# Mutating a nanobody against an acylphosphatase

The binder covers a surface of Enterococcus dongliensis acylphosphatase formed by a glycine-rich loop, the helix that follows it, a loop bearing a proline and a phenylalanine, and the end of the chain. The binder is a nanobody of 118 residues. All structures and binding effects here come from computed models, not measurements.

Target sequence: MKMHFNITGRVQGVGFRYTTYQLAVEIGVTGTVKNEADGSVTIEAVGTSEQIEQFLTRLKNPQNPFAKVKHIEQYEDPTIKDFDKFSVVY

Starting nanobody: QVQLVESGGGLVQAGGSLRLSCVVSGSISSDYFIGWYRQAPGKQRELVAAISADGITNYVDSVKGRFTISKDNAKKTVYLQMNSLKPEDTADYFCNLIGDGPPPYNVWGQGTQVTVSS

Predicted starting complex, target first:
Amino acid sequence: MKMHFNITGRVQGVGFRYTTYQLAVEIGVTGTVKNEADGSVTIEAVGTSEQIEQFLTRLKNPQNPFAKVKHIEQYEDPTIKDFDKFSVVY
Amino acid sequence: QVQLVESGGGLVQAGGSLRLSCVVSGSISSDYFIGWYRQAPGKQRELVAAISADGITNYVDSVKGRFTISKDNAKKTVYLQMNSLKPEDTADYFCNLIGDGPPPYNVWGQGTQVTVSS
Repeated sequence: MKMHFNITGRVQGVGFRYTTYQLAVEIGVTGTVKNEADGSVTIEAVGTSEQIEQFLTRLKNPQNPFAKVKHIEQYEDPTIKDFDKFSVVY
Repeated sequence: QVQLVESGGGLVQAGGSLRLSCVVSGSISSDYFIGWYRQAPGKQRELVAAISADGITNYVDSVKGRFTISKDNAKKTVYLQMNSLKPEDTADYFCNLIGDGPPPYNVWGQGTQVTVSS
């Protein structure tokens, strides 16, 4: 399963990319996370349906009290390449 | 390798002030997030205040108006100014640095003890 996520809220400058990276490694999701110029965060995620569902549920509820997820836009995108790890894109 | 060294803890009377320092050594990424945490005996470590690379600050409600986090980029140092100290502020205070890599990293200091007497 290959998913595109765009996350809005207070998600830049609050350790969100690190939290996302650590979460992805824990669940076994591969892909990328990137800060966007408009203040949003974009994630490309590859994994099983179960892994993606678990990943999304935990992204919605960040443990860091300074991070706030307001909205997640999501869609399946078969053009996402396969990844052998989860990486932060700079 | 990034390392953090806290200092500035000590014994102070209630109503007093302390300034904690967290000195960062090594190369750090341009985007990072530094937090001060505290842990009282028998309790979980809790976030107190944080500052981003861009200087955006955040505080938990229990310290708002009393504590101020700041940084000096030239000295690679993050400060926690603690005013109007209370006995319940007694804890080990830890500095934490999250940087975005590559790869992303999470580094803790050894801590500095703050004891507030009544």

Numbering runs sequentially along each chain, not by an antibody scheme. Each trial makes one mutation in the incumbent, the best design so far.

## P102V

Q: Would P102V change how the binder is predicted to hold the target, compared with the starting design?

A: Yes, it is predicted to bind more weakly. In the binder's CDR3, P102 rests against target Y90. Valine is also nonpolar but lacks the ring that restrains the backbone, and the variant has no reliable pose from which to read contacts. Proline stays.

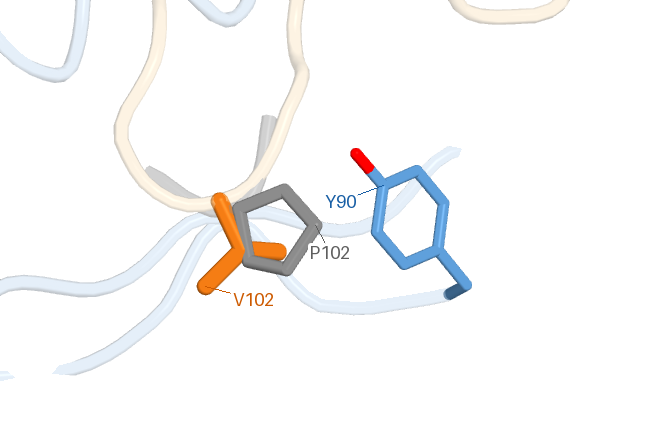
P102V near target Y90, with the old side chain gray, the new one orange and target residues blue. Here and below, any dashes link polar atoms that lie close in one sampled model; a bond that most other predictions lack is treated as absent in the text.

## P102F

Q: True or false: P102F would cost the binder some predicted binding.

A: False; predicted binding is about the same. Phenylalanine gives up proline's contact with target Y90 and only grazes target K85, so the contacts do not explain the tolerance. With no clear gain, the incumbent stands.

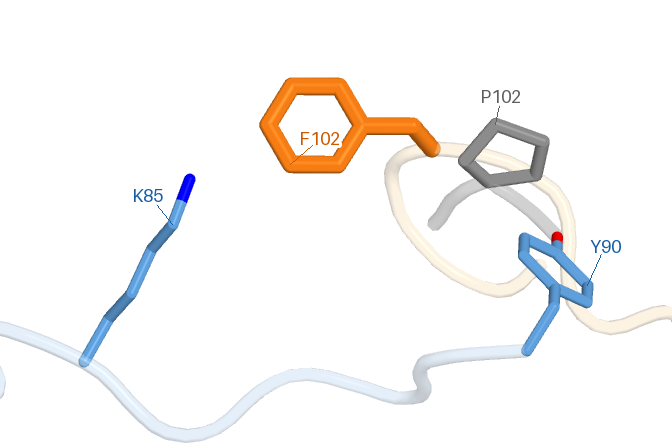
P102F with target K85 and Y90.

## P104D

Q: How would modelled binding shift if the binder took on P104D?

A: It would likely weaken. P104, in CDR3, nestles against target Y18, Y21 and V88. The variant yields no trustworthy pose, but a charged aspartate is plausibly a poor match for this aromatic, nonpolar patch. The mutation is dropped.

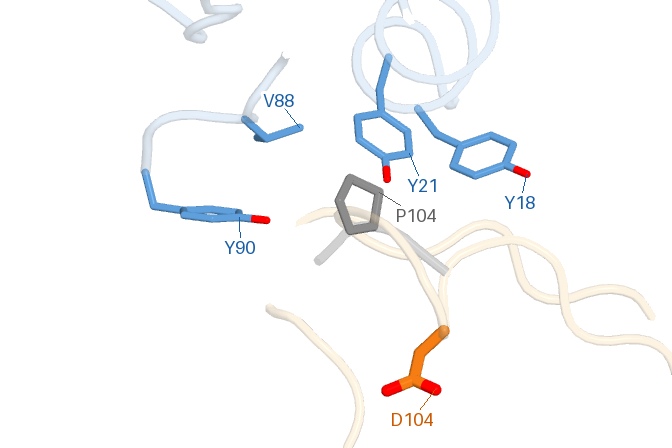
P104D, laid onto the earlier design's pose, with target Y18, Y21, V88 and Y90.

## I56L

Q: Would I56L leave the binder binding any differently from the incumbent?

A: Yes, more strongly, by prediction. I56, in CDR2, has no consistent contact with the target, whereas leucine lies against target R10 and F66. Branching farther from the backbone may help it reach them.

Elsewhere, binder D31 gains hydrogen bonds to the backbone of target V14 and G15, and binder F33 meets target P65. Binder L47 loses its packing with P65, as does binder D100 with target Y90. I56L joins the incumbent.

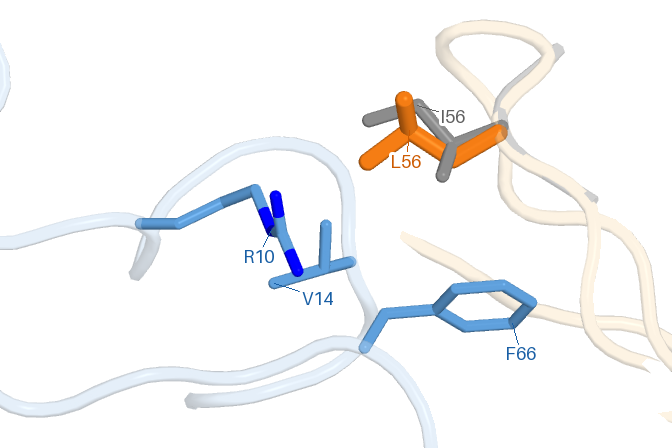
I56L, with the old binder laid onto the new pose, beside target R10, V14 and F66.

## S52T

Q: True or false: S52T would reduce the binder's expected binding.

A: True, some predicted binding is lost. Serine and threonine at this CDR2 position both sit against target V14 and F66, so the contacts show no cause. The extra methyl may crowd a snug site. Serine is kept.

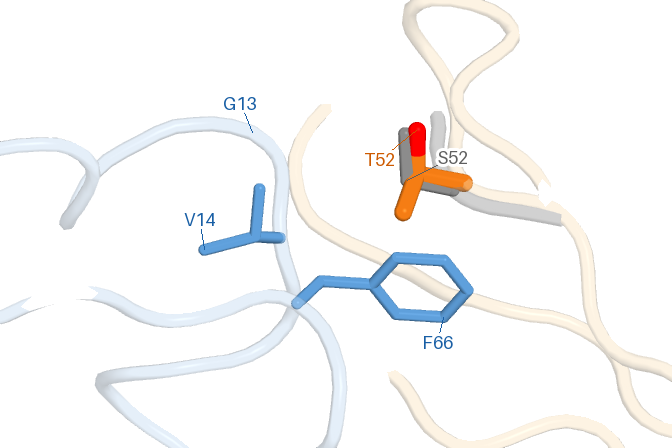
S52T with target G13, V14 and F66.

## P102N

Q: How would predicted binding respond to P102N?

A: It would likely weaken. A flexible, polar asparagine replaces the CDR3 proline that leans on target Y90, and no dependable pose emerges. As with valine, the loop may be losing its shape, though phenylalanine shows that proline is not the only workable residue. The incumbent holds.

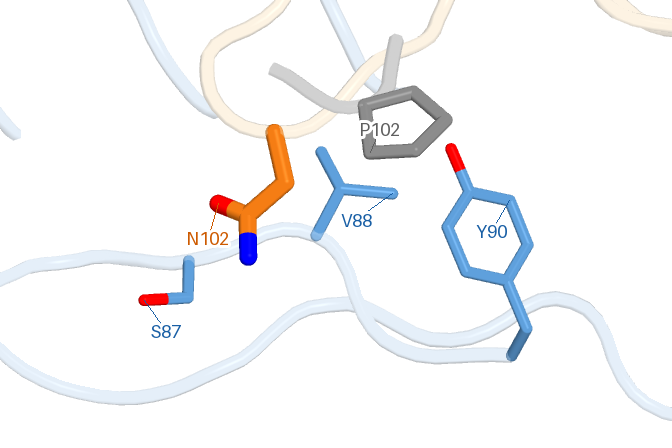
P102N with target S87, V88 and Y90.

## G101S

Q: Would G101S make any difference to modelled binding?

A: Yes, the modelled binding is weaker. G101, in CDR3, just brushes target Y90. Serine makes a backbone hydrogen bond to it, and binder D31 gains a hydrogen bond to target N35. These additions do not explain a loss; perhaps the loop needs a bend that glycine makes most easily. Glycine remains.

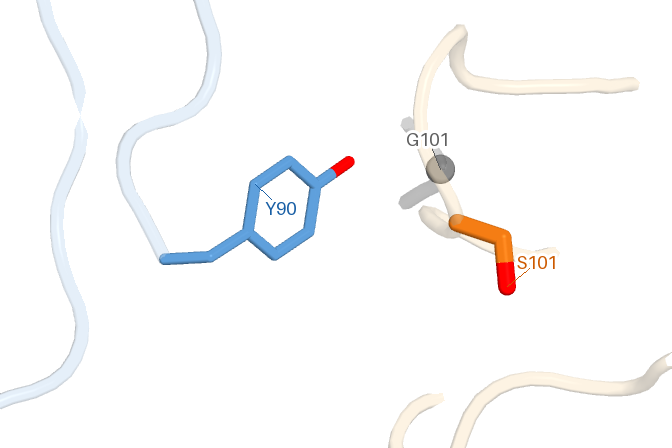
G101S with target Y90.

## A50L

Q: True or false: A50L would cost the binder some of its predicted hold on the target.

A: True, binding is predicted to fall. A50, in CDR2, sits against target F66, and with leucine the model finds no convincing pose. Alanine's small size may leave room for the aromatic ring that leucine would take away. A50L is discarded.

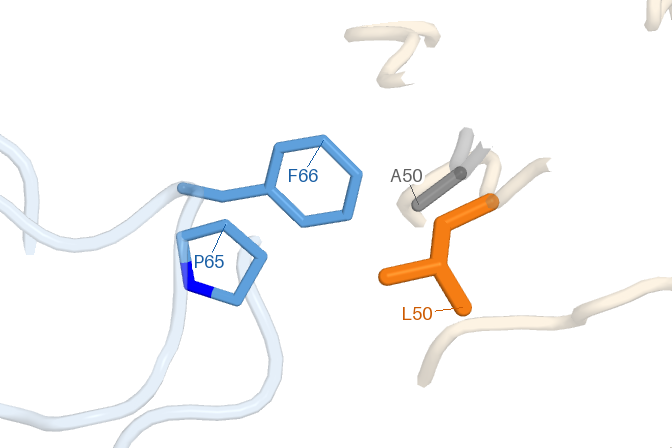
A50L with target P65 and F66.

## G99N

Q: How would computed binding shift with G99N?

A: It would probably strengthen. Glycine and asparagine at this CDR3 position both make only glancing contact with target Y18, but the pose moves. Binder F33 gains packing with target V14 and G15, and binder D100 with G15. Binder D31 loses its contacts with target G13 and its hydrogen bond to the V14 backbone.

The benefit seems indirect, perhaps through a change in the shape of CDR3. The incumbent now carries I56L+G99N.

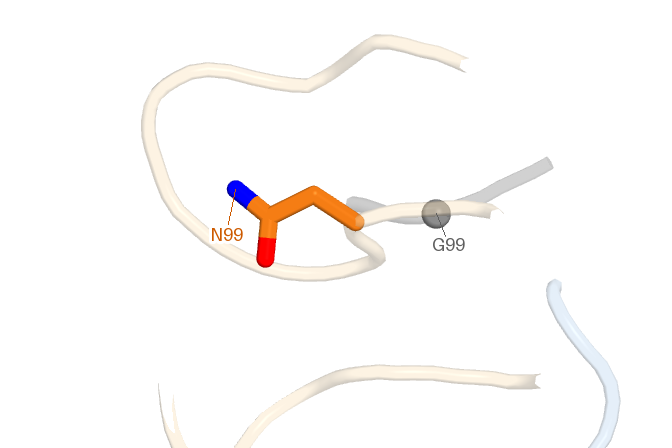
G99N, with no target residue close enough to be drawn.

## P102G

Q: Would P102G alter predicted binding relative to the incumbent?

A: Yes, it is predicted to be far weaker. Binder P102 now lies against both target V88 and Y90, while glycine scarcely reaches Y90. The pose shifts, and binder D31 gains contacts along target G13 to G15. However, binder F33 loses target V14, binder P104 loses target Y21, and binder D100 loses its backbone hydrogen bond to target R17.

Glycine offers neither proline's rigidity nor phenylalanine's bulk, which may explain the size of the drop. Proline is retained.

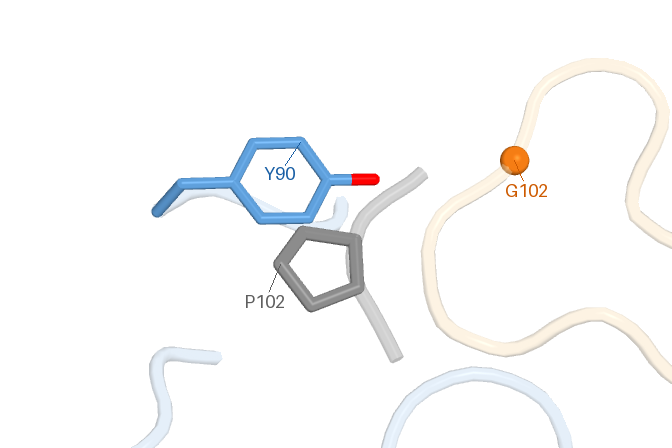
P102G, with the old binder laid onto the new pose, beside target Y90.

## G101L

Q: True or false: G101L would lower the binder's modelled affinity.

A: True, and the predicted loss is large. Binder G101 skims target R17 and V88, whereas leucine only skims Y90. Binder D31 regains contacts with target G13 and V14, but the packing that arrived with G99N, from binder F33 and D100, disappears. A side chain here may distort CDR3. The incumbent is unchanged.

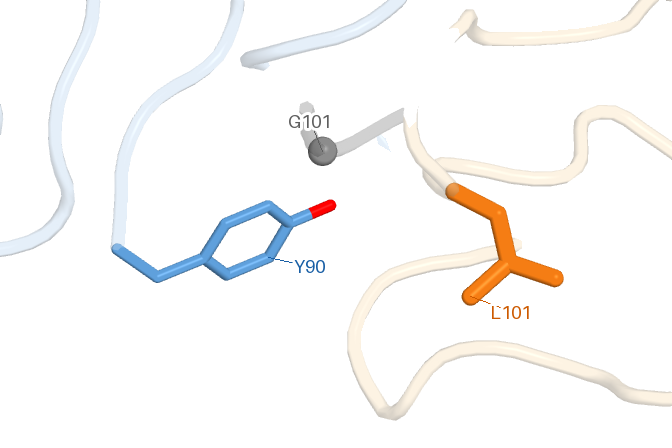
G101L, with the old binder laid onto the new pose, beside target Y90.

## N106E

Q: How would expected binding move if the binder took on N106E?

A: It would probably strengthen. N106, in CDR3, rests on target Y18 and hydrogen-bonds to it. Glutamate keeps the packing without the hydrogen bond, so the contacts leave the gain unexplained. Its extra length or negative charge might help, though no salt bridge appears. The incumbent becomes I56L+G99N+N106E.

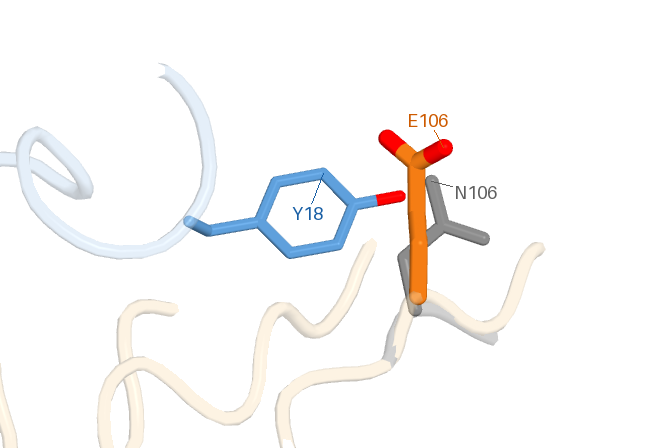
N106E with target Y18.

## G101I

Q: Would the binder be expected to bind any differently with G101I?

A: Yes, far more weakly in the model. Isoleucine trades glycine's light touch on target R17 and V88 for an equally light one on Y90. Binder D100 loses its packing with target G15 and its backbone hydrogen bond to R17, and binder D31 loses a hydrogen bond to Y90.

Serine, leucine and isoleucine all do worse than glycine, suggesting that this CDR3 position suits having no side chain. G101 stays.

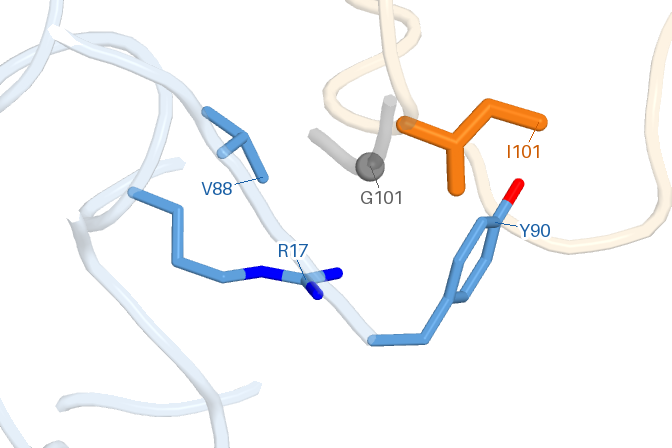
G101I with target R17, V88 and Y90.

## Y105T

Q: True or false: Y105T would cost the binder predicted binding.

A: True, a great deal of it. Both residues at this CDR3 position hardly touch target Y18, yet contacts rearrange elsewhere. Binder D31 swaps its hydrogen bond from target Y90 to N35, and binder F33 moves from target G13 to F66. Binder V60 loses F66, while binder L56 picks up target R10.

The tyrosine may support the loop from within the nanobody, although the target contacts cannot establish that. It is kept.

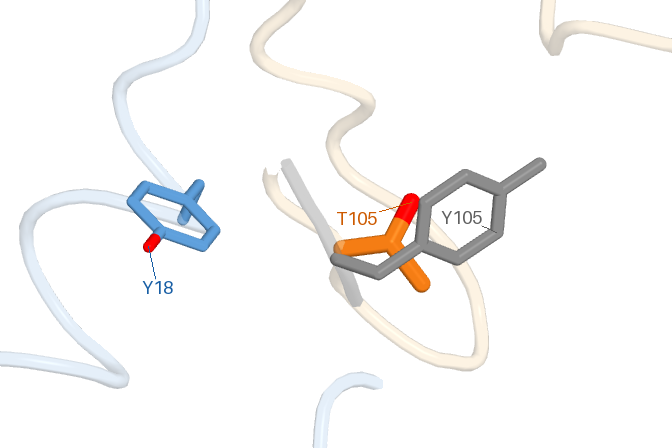
Y105T with target Y18.

## D100N

Q: How would modelled binding shift under D100N?

A: It would likely weaken sharply. D100, in CDR3, lies against target G15 and R17. It forms a salt bridge with R17, hydrogen-bonds to R17 through its own backbone, and accepts hydrogen bonds from the backbone of target R17 and Y18.

Asparagine, similar in size but neutral, keeps only the packing with R17 and adds a backbone hydrogen bond to target Y90. Binder P102 also loses V88 and Y90. The charge appears to matter, and aspartate stays.

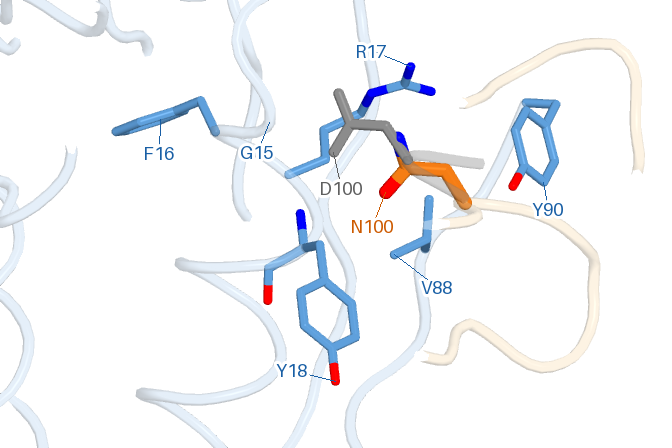
D100N with target G15, F16, R17, Y18, V88 and Y90.

## D100Q

Q: Would D100Q leave predicted binding any different from the incumbent's?

A: Yes, it would be far weaker. Like asparagine, glutamine touches target R17 and bonds to Y90 through its backbone, but forfeits the salt bridge and aspartate's hydrogen bonds. Binder P102 again loses target V88 and Y90, and a new contact between binder V60 and target P65 does not compensate.

Both amides fall short, probably because an arginine and the backbone NH groups near the start of a helix suit a carboxylate. The incumbent stands.

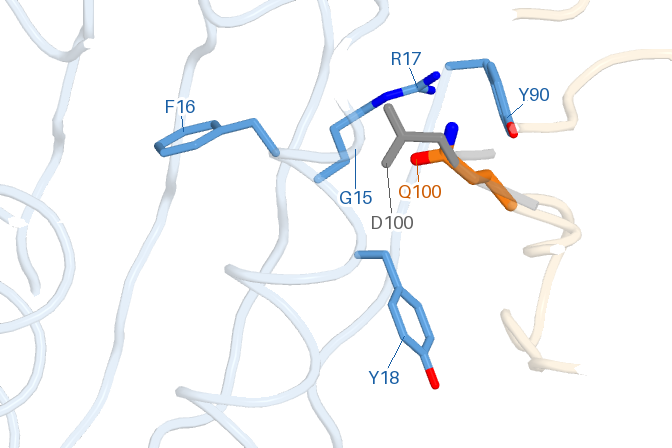
D100Q with target G15, F16, R17, Y18 and Y90.

## What this target wants

The best design is I56L+G99N+N106E. It is predicted to bind far better than the starting nanobody, with moderate confidence in the modelled interface.

Final sequence: QVQLVESGGGLVQAGGSLRLSCVVSGSISSDYFIGWYRQAPGKQRELVAAISADGLTNYVDSVKGRFTISKDNAKKTVYLQMNSLKPEDTADYFCNLINDGPPPYEVWGQGTQVTVSS

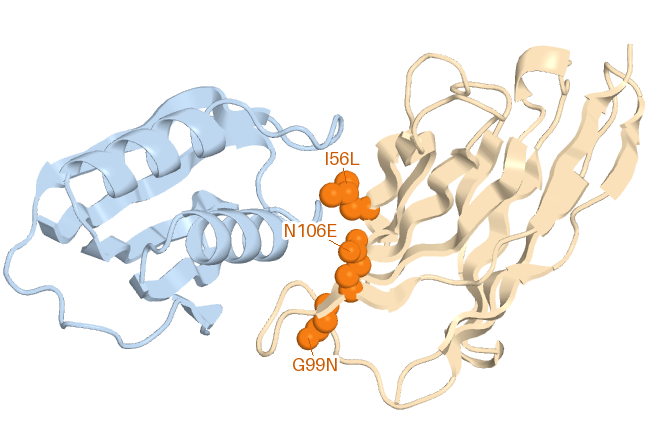
The whole final complex, with the target pale blue, the binder pale orange and the side chains that differ from the start as orange spheres.

The predictions favor a negative charge at binder position 100, facing target R17 and the nearby helix backbone. Binder D31, in CDR1, also pairs with R17, though it is never mutated here. Target Y18, Y21, V88 and Y90 take nonpolar packing from binder I98, P102 and P104, with glutamate preferred to asparagine at binder position 106 beside Y18.

Target F66 is surrounded by binder L47, A50, N58 and V60, while binder F33 and S52 cover the glycine-rich loop. Here the models favor keeping A50 and S52 small, and prefer leucine to isoleucine at 56, although L56 is not a steady contact in the final model.

Binder N99, G101 and Y105 are favored despite little direct contact, probably because they shape CDR3. The predictions argue against neutral amides at 100, side chains at 101, valine, asparagine or glycine at 102, aspartate at 104 and threonine at 105.